Side-chain swaps in a nanobody against an actinomycete serine aminopeptidase

The target is a serine aminopeptidase S33 domain-containing protein from Actinomycetes.

Target sequence: MTTRTDTELELTSRWGGRLAATFTPGTGDSAVLLLHGFLSDRRAGGRFDRLADEYSALGHAVLRIDLSGFGSSEGEVVDADRLLDDAHAALDHLDSRGLTRQILHGQSLGSAIALRVAPQRPHVETLVLTGALTGAGNGDTAYPFLDDEQLAAWYRDEDVRLRVDGSVDRTHVVVNRRRPKLGATGTQEELLGAVGVPVLVIHGDTGDQEEALAAITAAGEHLLPAGSRVVVIPGATHTFYESQDAVAALVSEWVSRRVPVAVPDAT

Starting nanobody, numbered sequentially along the chain: QLQLVESGGGLVQAGGSMRLSCAASGSLTNNVFGWHRQAPGKQRELVAAIGGKGTVYDDSVKGRFTISRDNTKNTVYLQMNSLKVEDTAVYYCARWVPIDWVAITYWGQGTQVTVSS

This is the structural model for those sequences.
Amino acid sequence: MTTRTDTELELTSRWGGRLAATFTPGTGDSAVLLLHGFLSDRRAGGRFDRLADEYSALGHAVLRIDLSGFGSSEGEVVDADRLLDDAHAALDHLDSRGLTRQILHGQSLGSAIALRVAPQRPHVETLVLTGALTGAGNGDTAYPFLDDEQLAAWYRDEDVRLRVDGSVDRTHVVVNRRRPKLGATGTQEELLGAVGVPVLVIHGDTGDQEEALAAITAAGEHLLPAGSRVVVIPGATHTFYESQDAVAALVSEWVSRRVPVAVPDAT
Amino acid sequence: QLQLVESGGGLVQAGGSMRLSCAASGSLTNNVFGWHRQAPGKQRELVAAIGGKGTVYDDSVKGRFTISRDNTKNTVYLQMNSLKVEDTAVYYCARWVPIDWVAITYWGQGTQVTVSS
């Protein structure tokens, strides 16, 4: 049961595009920014509503955005530089509200954004990453569900439309091989070594996708900042859709220690 | 661990045929596989790729090369026909595990294909 009060608002990204956002006020000077995964939006099929309930119950303000090219936000074609601009603009918004004790929470693609933005953001105190992309990325890989025509278009550097099931606001996400990709250059050591704040990394152990990601994190665990933690939830898949309570419990325990909020209305 | 093992390379005369194999550990579903090649002093270039639903070929090999997969053997093949001297290169199998926008590429060690005139 939720008691939070959400406000719909519009932000302007640093690249100039409009971002659809939802804000939930907290009780102090702290906030979380929730960053969704690929082909998702600021609700993440309800998973981010669940997380907003958890963070709100702890007293944190919650900001969640549709990244450029997703949900109700502008952007015709997904572009990694724009995704970074979006996160920076969202954190600038939190700064403007005086919410200067900040948590970055990223799922999958959102985790890759969080890792790359955090080194430049002095008010970010910790990261929470689920289905985390802790390795160097590849900018050139086609998607396995492309048909012959789409795959050919991808390698001809043409726009490819990816269907988004279940969204009323966007039926397709558009990608292009030549648009900037997160992690096209650099190493895992450079990525993780730059973060500078404690990171909670949450993986599942189920499915080839999540198993591969967890293995990459395990190989680089020694590169994470001091005080970081890696947790594997038994039975969880890359989306964590069926593991939301376990994720919420880990988040609550971690964040309560790292970014405590004074009990409101002690009177 | 995810592993890729190429086989089937070697010496072949121009006009001949050769089949490369790439045995993969783990399931082939939800993965893109590709063959790349690198001639001496050249960049590594895509030759062919196969996803769950589609295939693509570099223009220089269309009509001569065929990529295919056998999910029961966890193996991807490159059938190379009408080989030319300019097809001489080290051929690499690649496997992409797609994870949102970012994919993790695993490369094989490569197999030499030498086409003699």

Every structure and binding outcome here is predicted from a model, not measured.

Problem 1. The starting nanobody has no reliably modelled placement, so its CDR2 residue Gly52 has no assignable contacts. What does Gly52Asp do?

Solution. Predicted affinity increases greatly, and this variant becomes the incumbent, the design to build on and beat. Asp52 rests against target Pro144, and their backbones share a hydrogen bond. Since that bond needs no carboxylate, the benefit may come from replacing flexible glycine and steadying the loop.

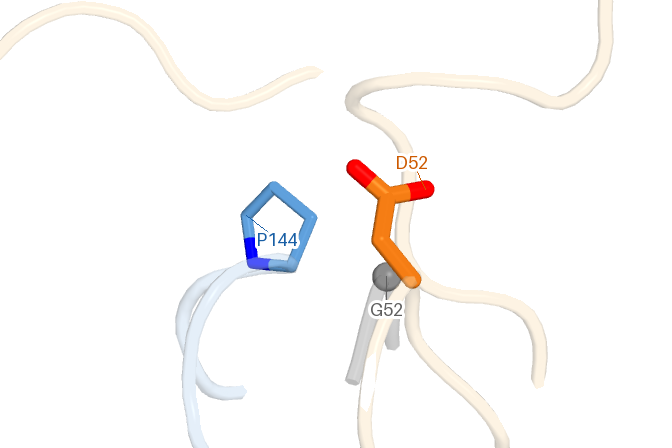
Gly52Asp beside target Pro144, with the old residue gray, the new one orange and the target blue. In every panel, a dashed line is a polar contact in that particular model; the text follows the consensus of the predictions, so the two can differ.

Problem 2. Binder Val32 in CDR1 touches target Tyr143 and Pro144, and Lys53 in CDR2 touches target Phe145. In CDR3, Trp96 meets target Thr141, while Val102 grazes target Leu133, Asn138 and Leu182. What follows from combining Val32Tyr, Lys53Gly, Trp96Ser and Val102Gly?

Solution. Predicted affinity decreases sharply, and the incumbent stays. The nanobody can no longer be placed with confidence. Disturbing all three loops may remove too much support, but no single swap can be blamed.

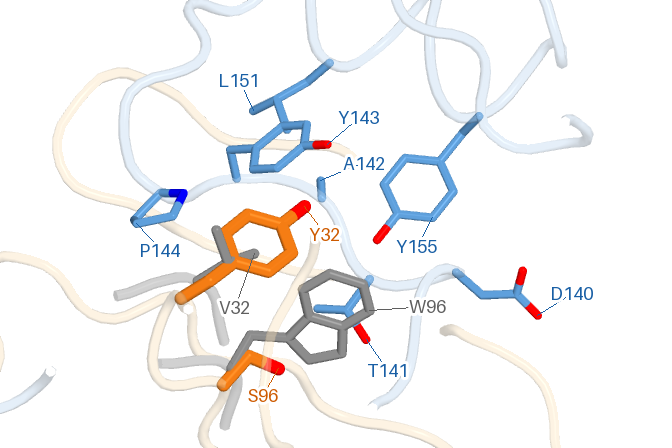
Val32Tyr and Trp96Ser near target Thr141, Tyr143 and Pro144.

Problem 3. Binder Val32 lies against target Tyr143 and Pro144. How does Val32Phe fare alone?

Solution. The swap is dropped after a large decrease in predicted affinity. No dependable binding geometry remains, so contacts cannot explain the loss. The phenyl ring may fit poorly in this version of the interface.

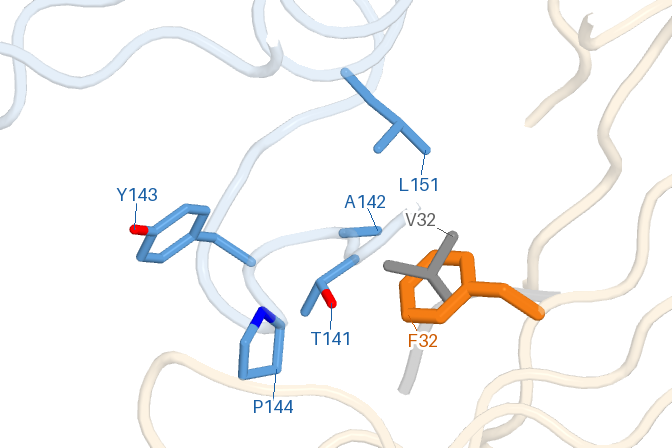
Val32Phe beside target Tyr143, Pro144 and Leu151.

Problem 4. Val56 in CDR2 contacts the target's helical residues Leu151, Ala152 and Tyr155. What is the effect of Val56Tyr?

Solution. Predicted affinity increases, and Tyr56 joins the incumbent. It lies against target Leu151 and Tyr155, while binder Val97 loses contact with target Gln209. A broad aromatic ring plausibly covers this hydrophobic helix face better than valine.

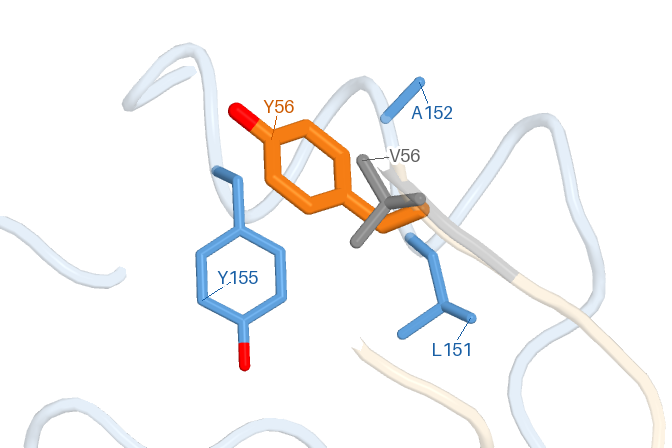
Val56Tyr with target Leu151, Ala152 and Tyr155.

Problem 5. In CDR3, Trp96 and Ala103 touch target Thr141, and Ala103 pairs backbones with target Asn138. Binder Trp101 meets target Phe38, Val78, Leu109 and Lys181, and binder Val102 lies along target Gly137 to Gly139. What happens with Trp96Ser, Trp101Glu, Val102Tyr and Ala103Ser?

Solution. Together they increase predicted affinity and are carried forward. Ser96 and Ser103 both hydrogen-bond to target Thr141, and Ser103 adds a bond to the Asn138 backbone. Glu101 retains target Phe38 and Lys181, Tyr102 meets target Leu133, Gly137 and Gly183, and binder Arg95 gains a salt bridge to target Asp208. Better polar pairing may help, though this round isolates no swap.

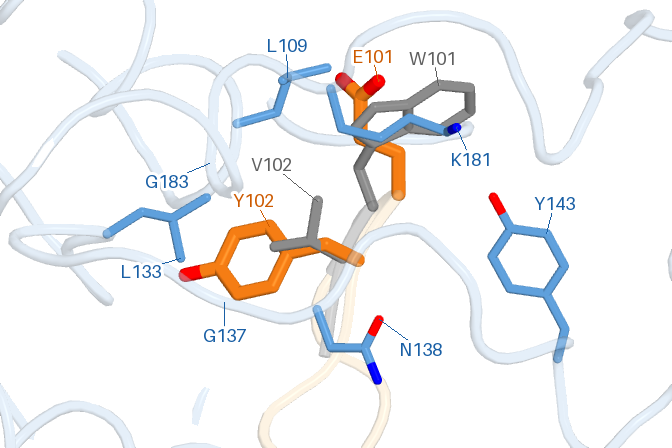
Trp101Glu and Val102Tyr among target Leu133, Gly137, Lys181 and Gly183.

Problem 6. Binder Tyr102 now touches target Leu133, Gly137 and Gly183. What does reversing it with Tyr102Val do?

Solution. Predicted affinity increases, giving a new incumbent. Val102 nestles among target Gly137, Asn138, Lys181, Gly183 and Ala184, and binder Ile99 gains target Leu133, although the Arg95 salt bridge and Ser103's added bond disappear. A compact nonpolar side chain seems to fit these loops better, so the previous round probably gained despite its tyrosine.

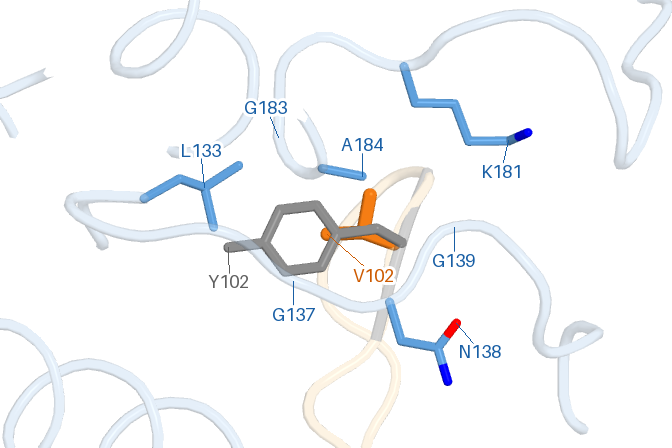
Tyr102Val amid target Gly137, Asn138, Lys181, Gly183 and Ala184.

Problem 7. Binder Lys53 leans on target Phe145. How does Lys53Gly compare on its own?

Solution. Predicted affinity is about the same, so Lys53 stays. Gly53 gives up the Phe145 contact but bonds backbone to backbone with target Pro144, which may compensate.

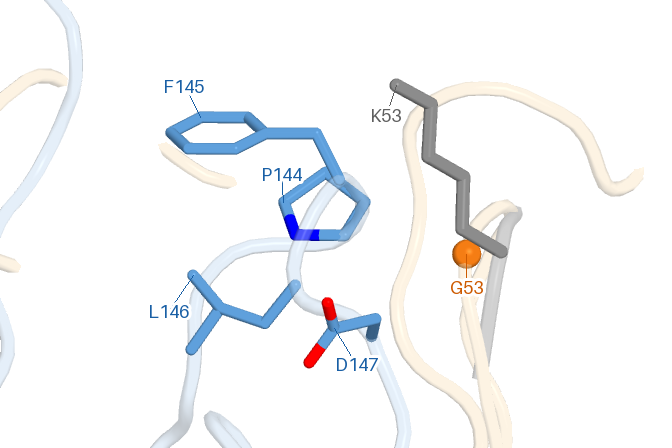
Lys53Gly near target Pro144 and Phe145.

Problem 8. Asp100 in CDR3 sits against target Phe38 and Leu109, hydrogen-bonding to their backbones and to target Ser108. What comes of Asp100Ser?

Solution. Little changes in predicted affinity, and the incumbent stands. Ser100 keeps only the Leu109 contact. New hydrogen bonds, from binder Glu101 to target Tyr143 and binder Ser103 to target Asn138, may offset the losses.

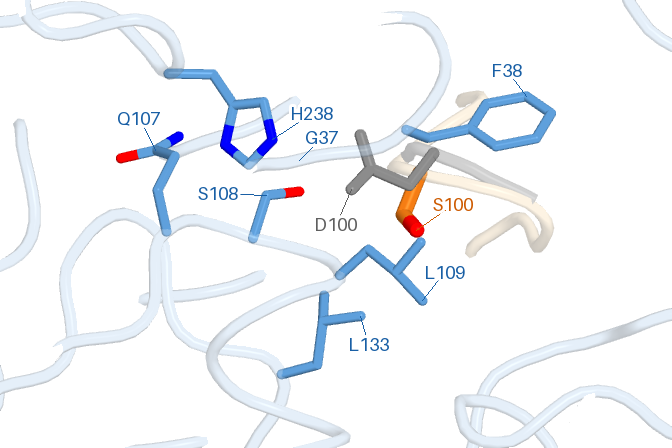
Asp100Ser with target Phe38, Ser108 and Leu109.

Problem 9. Binder Val32 now contacts target Thr141, Tyr143 and Pro144. What does Val32Tyr do here?

Solution. Predicted affinity holds roughly level, and Val32 remains. Tyr32 touches target Thr141, Ala142 and Leu151 and hydrogen-bonds to target Tyr155, while binder Ser96 loses its bond to Thr141. A ring can therefore fit. Either the hydroxyl or the remodelled interface could explain the contrast with phenylalanine.

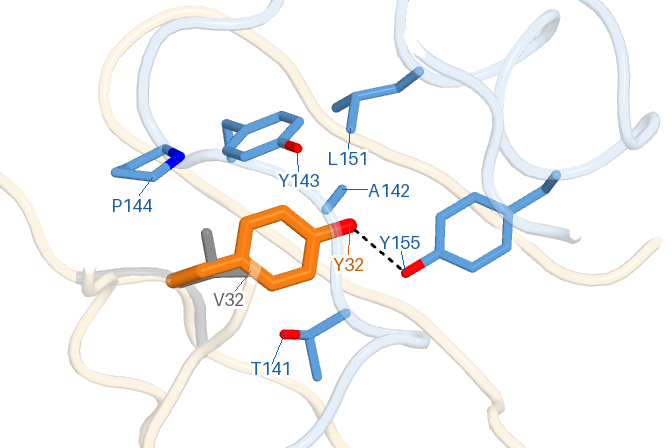
Val32Tyr among target Thr141, Ala142, Leu151 and Tyr155.

Problem 10. In CDR2, Gly51 skims target Pro144 and Lys53 meets target Phe145. In CDR3, Ser103 bonds to target Asn138 and Thr141, and Ile104 touches target Ala212 and Ile216. How do Gly51Arg, Lys53Val, Ser103Ala and Ile104Val fare together?

Solution. Predicted affinity decreases steeply, and none is kept. Arg51 forms a salt bridge with target Asp148, but binder Asp52 loses its hold on target Pro144, and Val53 finds no lasting partner. Ala103 lacks the serine's hydrogen bonds, and Val104 retains only Ile216. Arginine may displace CDR2, though the causes cannot be separated.

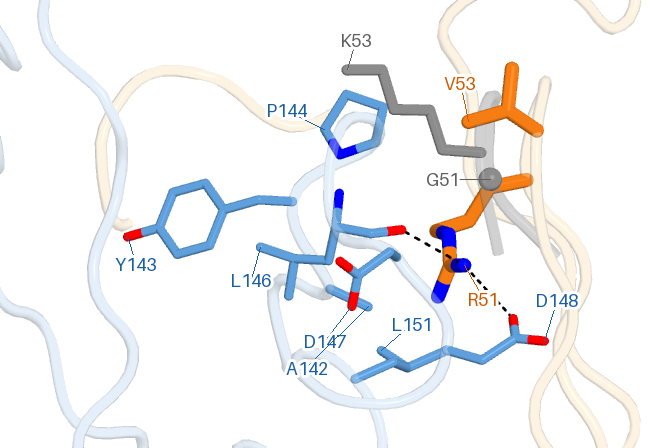
Gly51Arg and Lys53Val near target Pro144, Leu146 and Asp148.

Problem 11. Binder Glu101 touches target Phe38 and Lys181 and hydrogen-bonds to the backbone of target Leu182. What results from Glu101Trp?

Solution. The swap decreases predicted affinity and is set aside. Trp101 spreads onto target Val78, Ala80, Leu83 and Leu109, but the Leu182 bond goes, as do bonds from binder Asn31 and Pro98 to target Asp208 and Gln209. An acid may suit nearby Lys181 better, and the bulky ring may shift the nanobody.

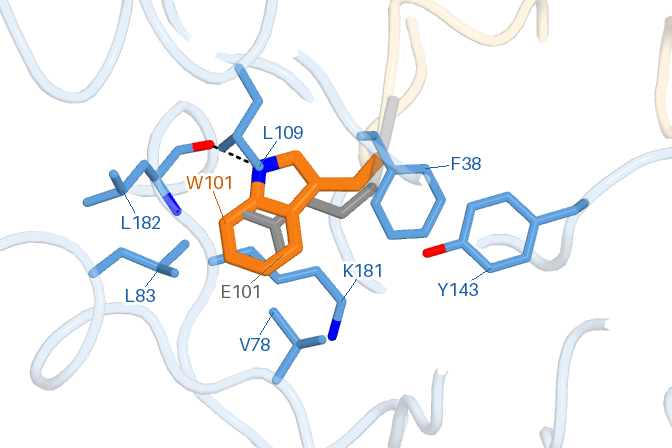
Glu101Trp among target Phe38, Val78, Lys181 and Leu182.

Problem 12. With binder Glu101 still engaging target Phe38, Lys181 and Leu182, what does Glu101Asp do?

Solution. Predicted affinity is essentially unchanged, leaving Glu101 in place. Asp101 keeps Phe38 and Lys181 without the Leu182 bond, suggesting that charge or modest size matters more than that bond.

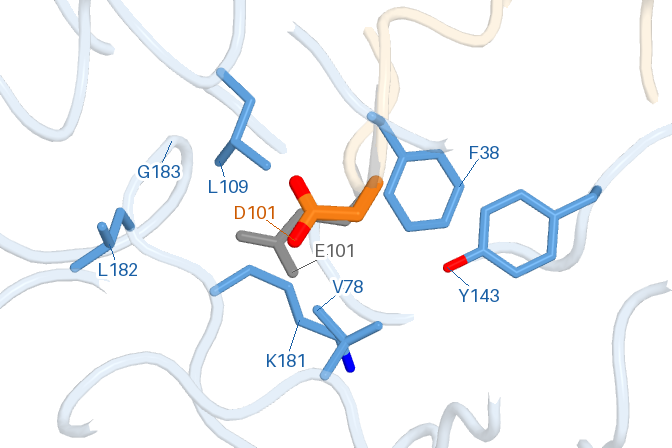
Glu101Asp beside target Phe38, Lys181 and Leu182.

Problem 13. Ile99 in CDR3 sits against target Leu133, Gln209 and Leu213. How does Ile99Tyr compare?

Solution. Predicted affinity decreases, so Ile99 is retained. Tyr99 touches both leucines but not Gln209, and binder Asn31 loses its bond to target Asp208. This largely nonpolar patch seems to prefer a branched aliphatic chain to a long, polar-tipped ring.

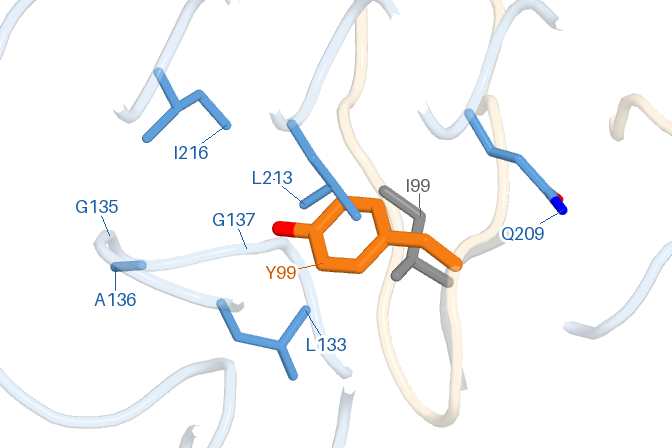
Ile99Tyr with target Leu133, Gln209 and Leu213.

Problem 14. Binder Ser103 pairs backbones with target Asn138 and hydrogen-bonds to target Thr141. What follows from Ser103Thr?

Solution. A decrease in predicted affinity leaves the incumbent in place. Thr103 keeps the backbone pairing but touches Thr141 without bonding, and binder Val102 loses target Gly137 and Asn138. The added methyl group probably nudges this closely fitted stretch.

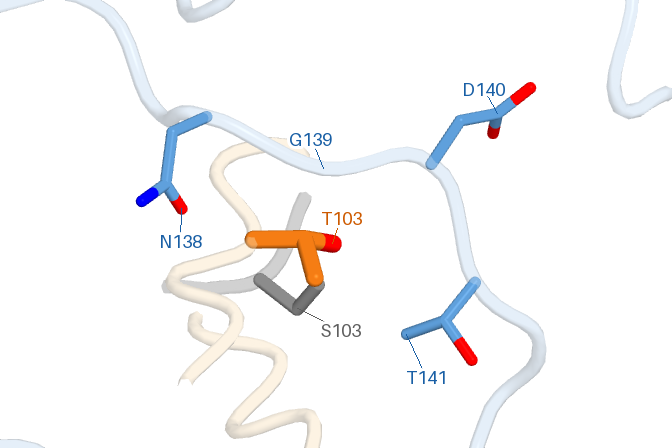
Ser103Thr alongside target Asn138 and Thr141.

Problem 15. Binder Val32 touches target Thr141, Tyr143 and Pro144. In CDR3, Val97 meets target Asp208 and Gln209, Val102 sits between the target's Gly137 and Gly183 loops, and Thr105 hydrogen-bonds to target Asn138. What do Val32Met, Val97Asn, Val102Ser and Thr105Phe do together?

Solution. Predicted affinity decreases greatly, and the set is discarded. Met32 stays on the same target loop, but Asn97 only brushes the surface, Ser102 touches just target Leu133, and Phe105 meets Asn138 without bonding. Making two valines polar may cost packing, though each swap's share is unknown.

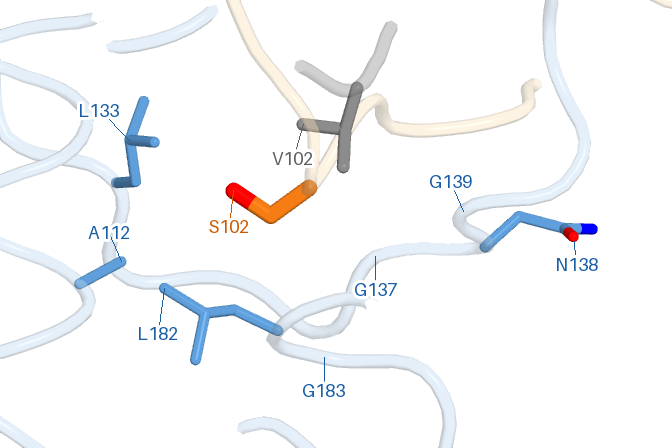
Val102Ser near target Leu133, Gly137 and Gly183.

Problem 16. Binder Ser96 touches and hydrogen-bonds to target Thr141. What is the effect of Ser96Tyr?

Solution. Predicted affinity hardly moves, and Ser96 stays. Tyr96 rests on Thr141 without the bond, so packing can apparently substitute for it.

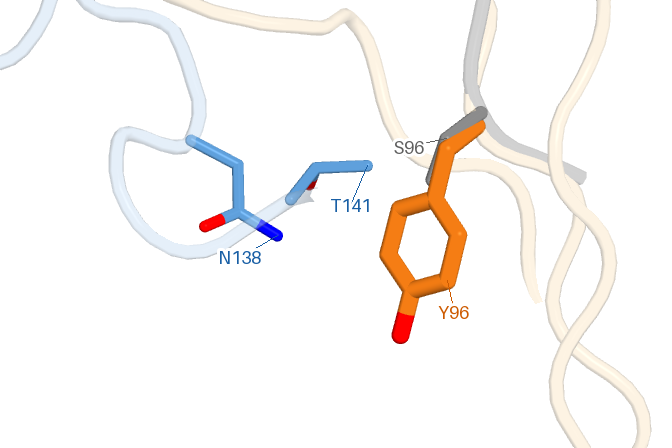
Ser96Tyr beside target Asn138 and Thr141.

Problem 17. Binder Val32 contacts target Thr141, Tyr143 and Pro144, and binder Glu101 engages target Phe38, Lys181 and Leu182. In CDR3, Arg95 and Tyr106 graze target Asp208 and Ala212, respectively. How do Val32Thr, Arg95Ser, Glu101Ala and Tyr106His fare?

Solution. The incumbent stays, as predicted affinity decreases sharply. Thr32 bonds to the backbone of target Ala142, Ala101 keeps only Phe38, and Ser95 and His106 make no persistent contact. Binder Asn31 and Val97 both let go of target Asp208. Removing charges near Asp208 and Lys181 may contribute, but neither change is tested alone.

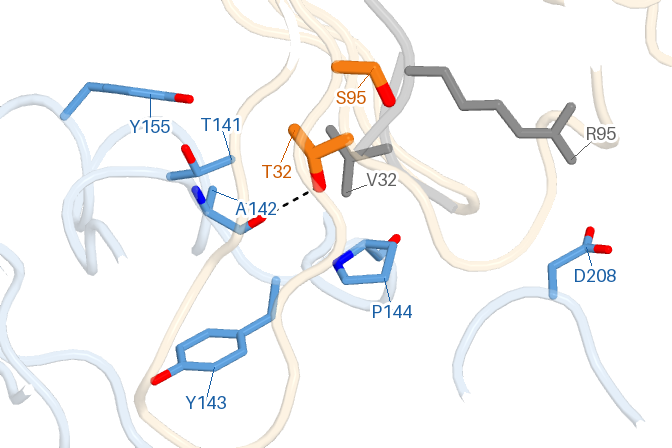
Val32Thr and Arg95Ser with target Thr141, Ala142 and Asp208.

The best design overall is the incumbent from round 6, carrying Gly52Asp, Val56Tyr, Trp96Ser, Trp101Glu and Ala103Ser. Its interface is confidently modelled, and its predicted affinity is far above that of the start.

Final sequence: QLQLVESGGGLVQAGGSMRLSCAASGSLTNNVFGWHRQAPGKQRELVAAIGDKGTYYDDSVKGRFTISRDNTKNTVYLQMNSLKVEDTAVYYCARSVPIDEVSITYWGQGTQVTVSS

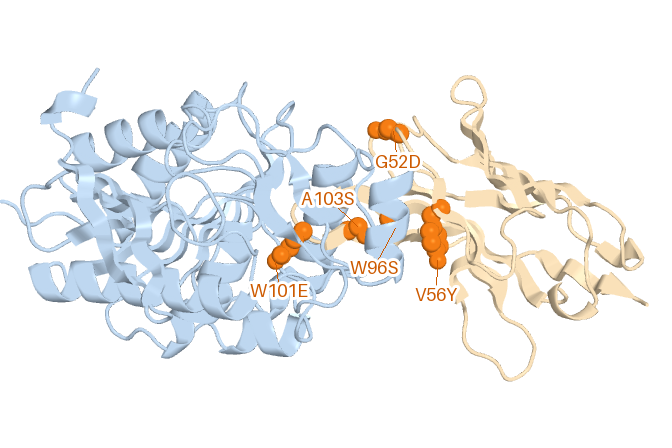
The final complex, with the target pale blue, the nanobody pale orange and side chains that differ from the start as orange spheres.

The predictions favor a CDR2 that pairs its backbone with the target loop at Pro144 and Leu146, with aspartate over glycine at binder position 52 and tyrosine at 56 against target Leu151 and Tyr155. In CDR3 they favor aliphatic Ile99 against target Leu133 and Leu213, an acid at 101 near target Lys181, compact Val102 between the target's loops, and small, polar Ser103 beside target Asn138 and Thr141. The binder tolerates Tyr32, Gly53, Tyr96 or Ser100 individually, without predicted gain.

The predictions disfavor enlarging the CDR3 residues to Tyr99, Trp101, Tyr102 or Thr103, even where new contacts appear. Valine is the safer choice at binder position 32, where phenylalanine fares badly in an earlier design. Combinations that loosen the hold on target Pro144 or Asp208 also come with large losses in predicted affinity.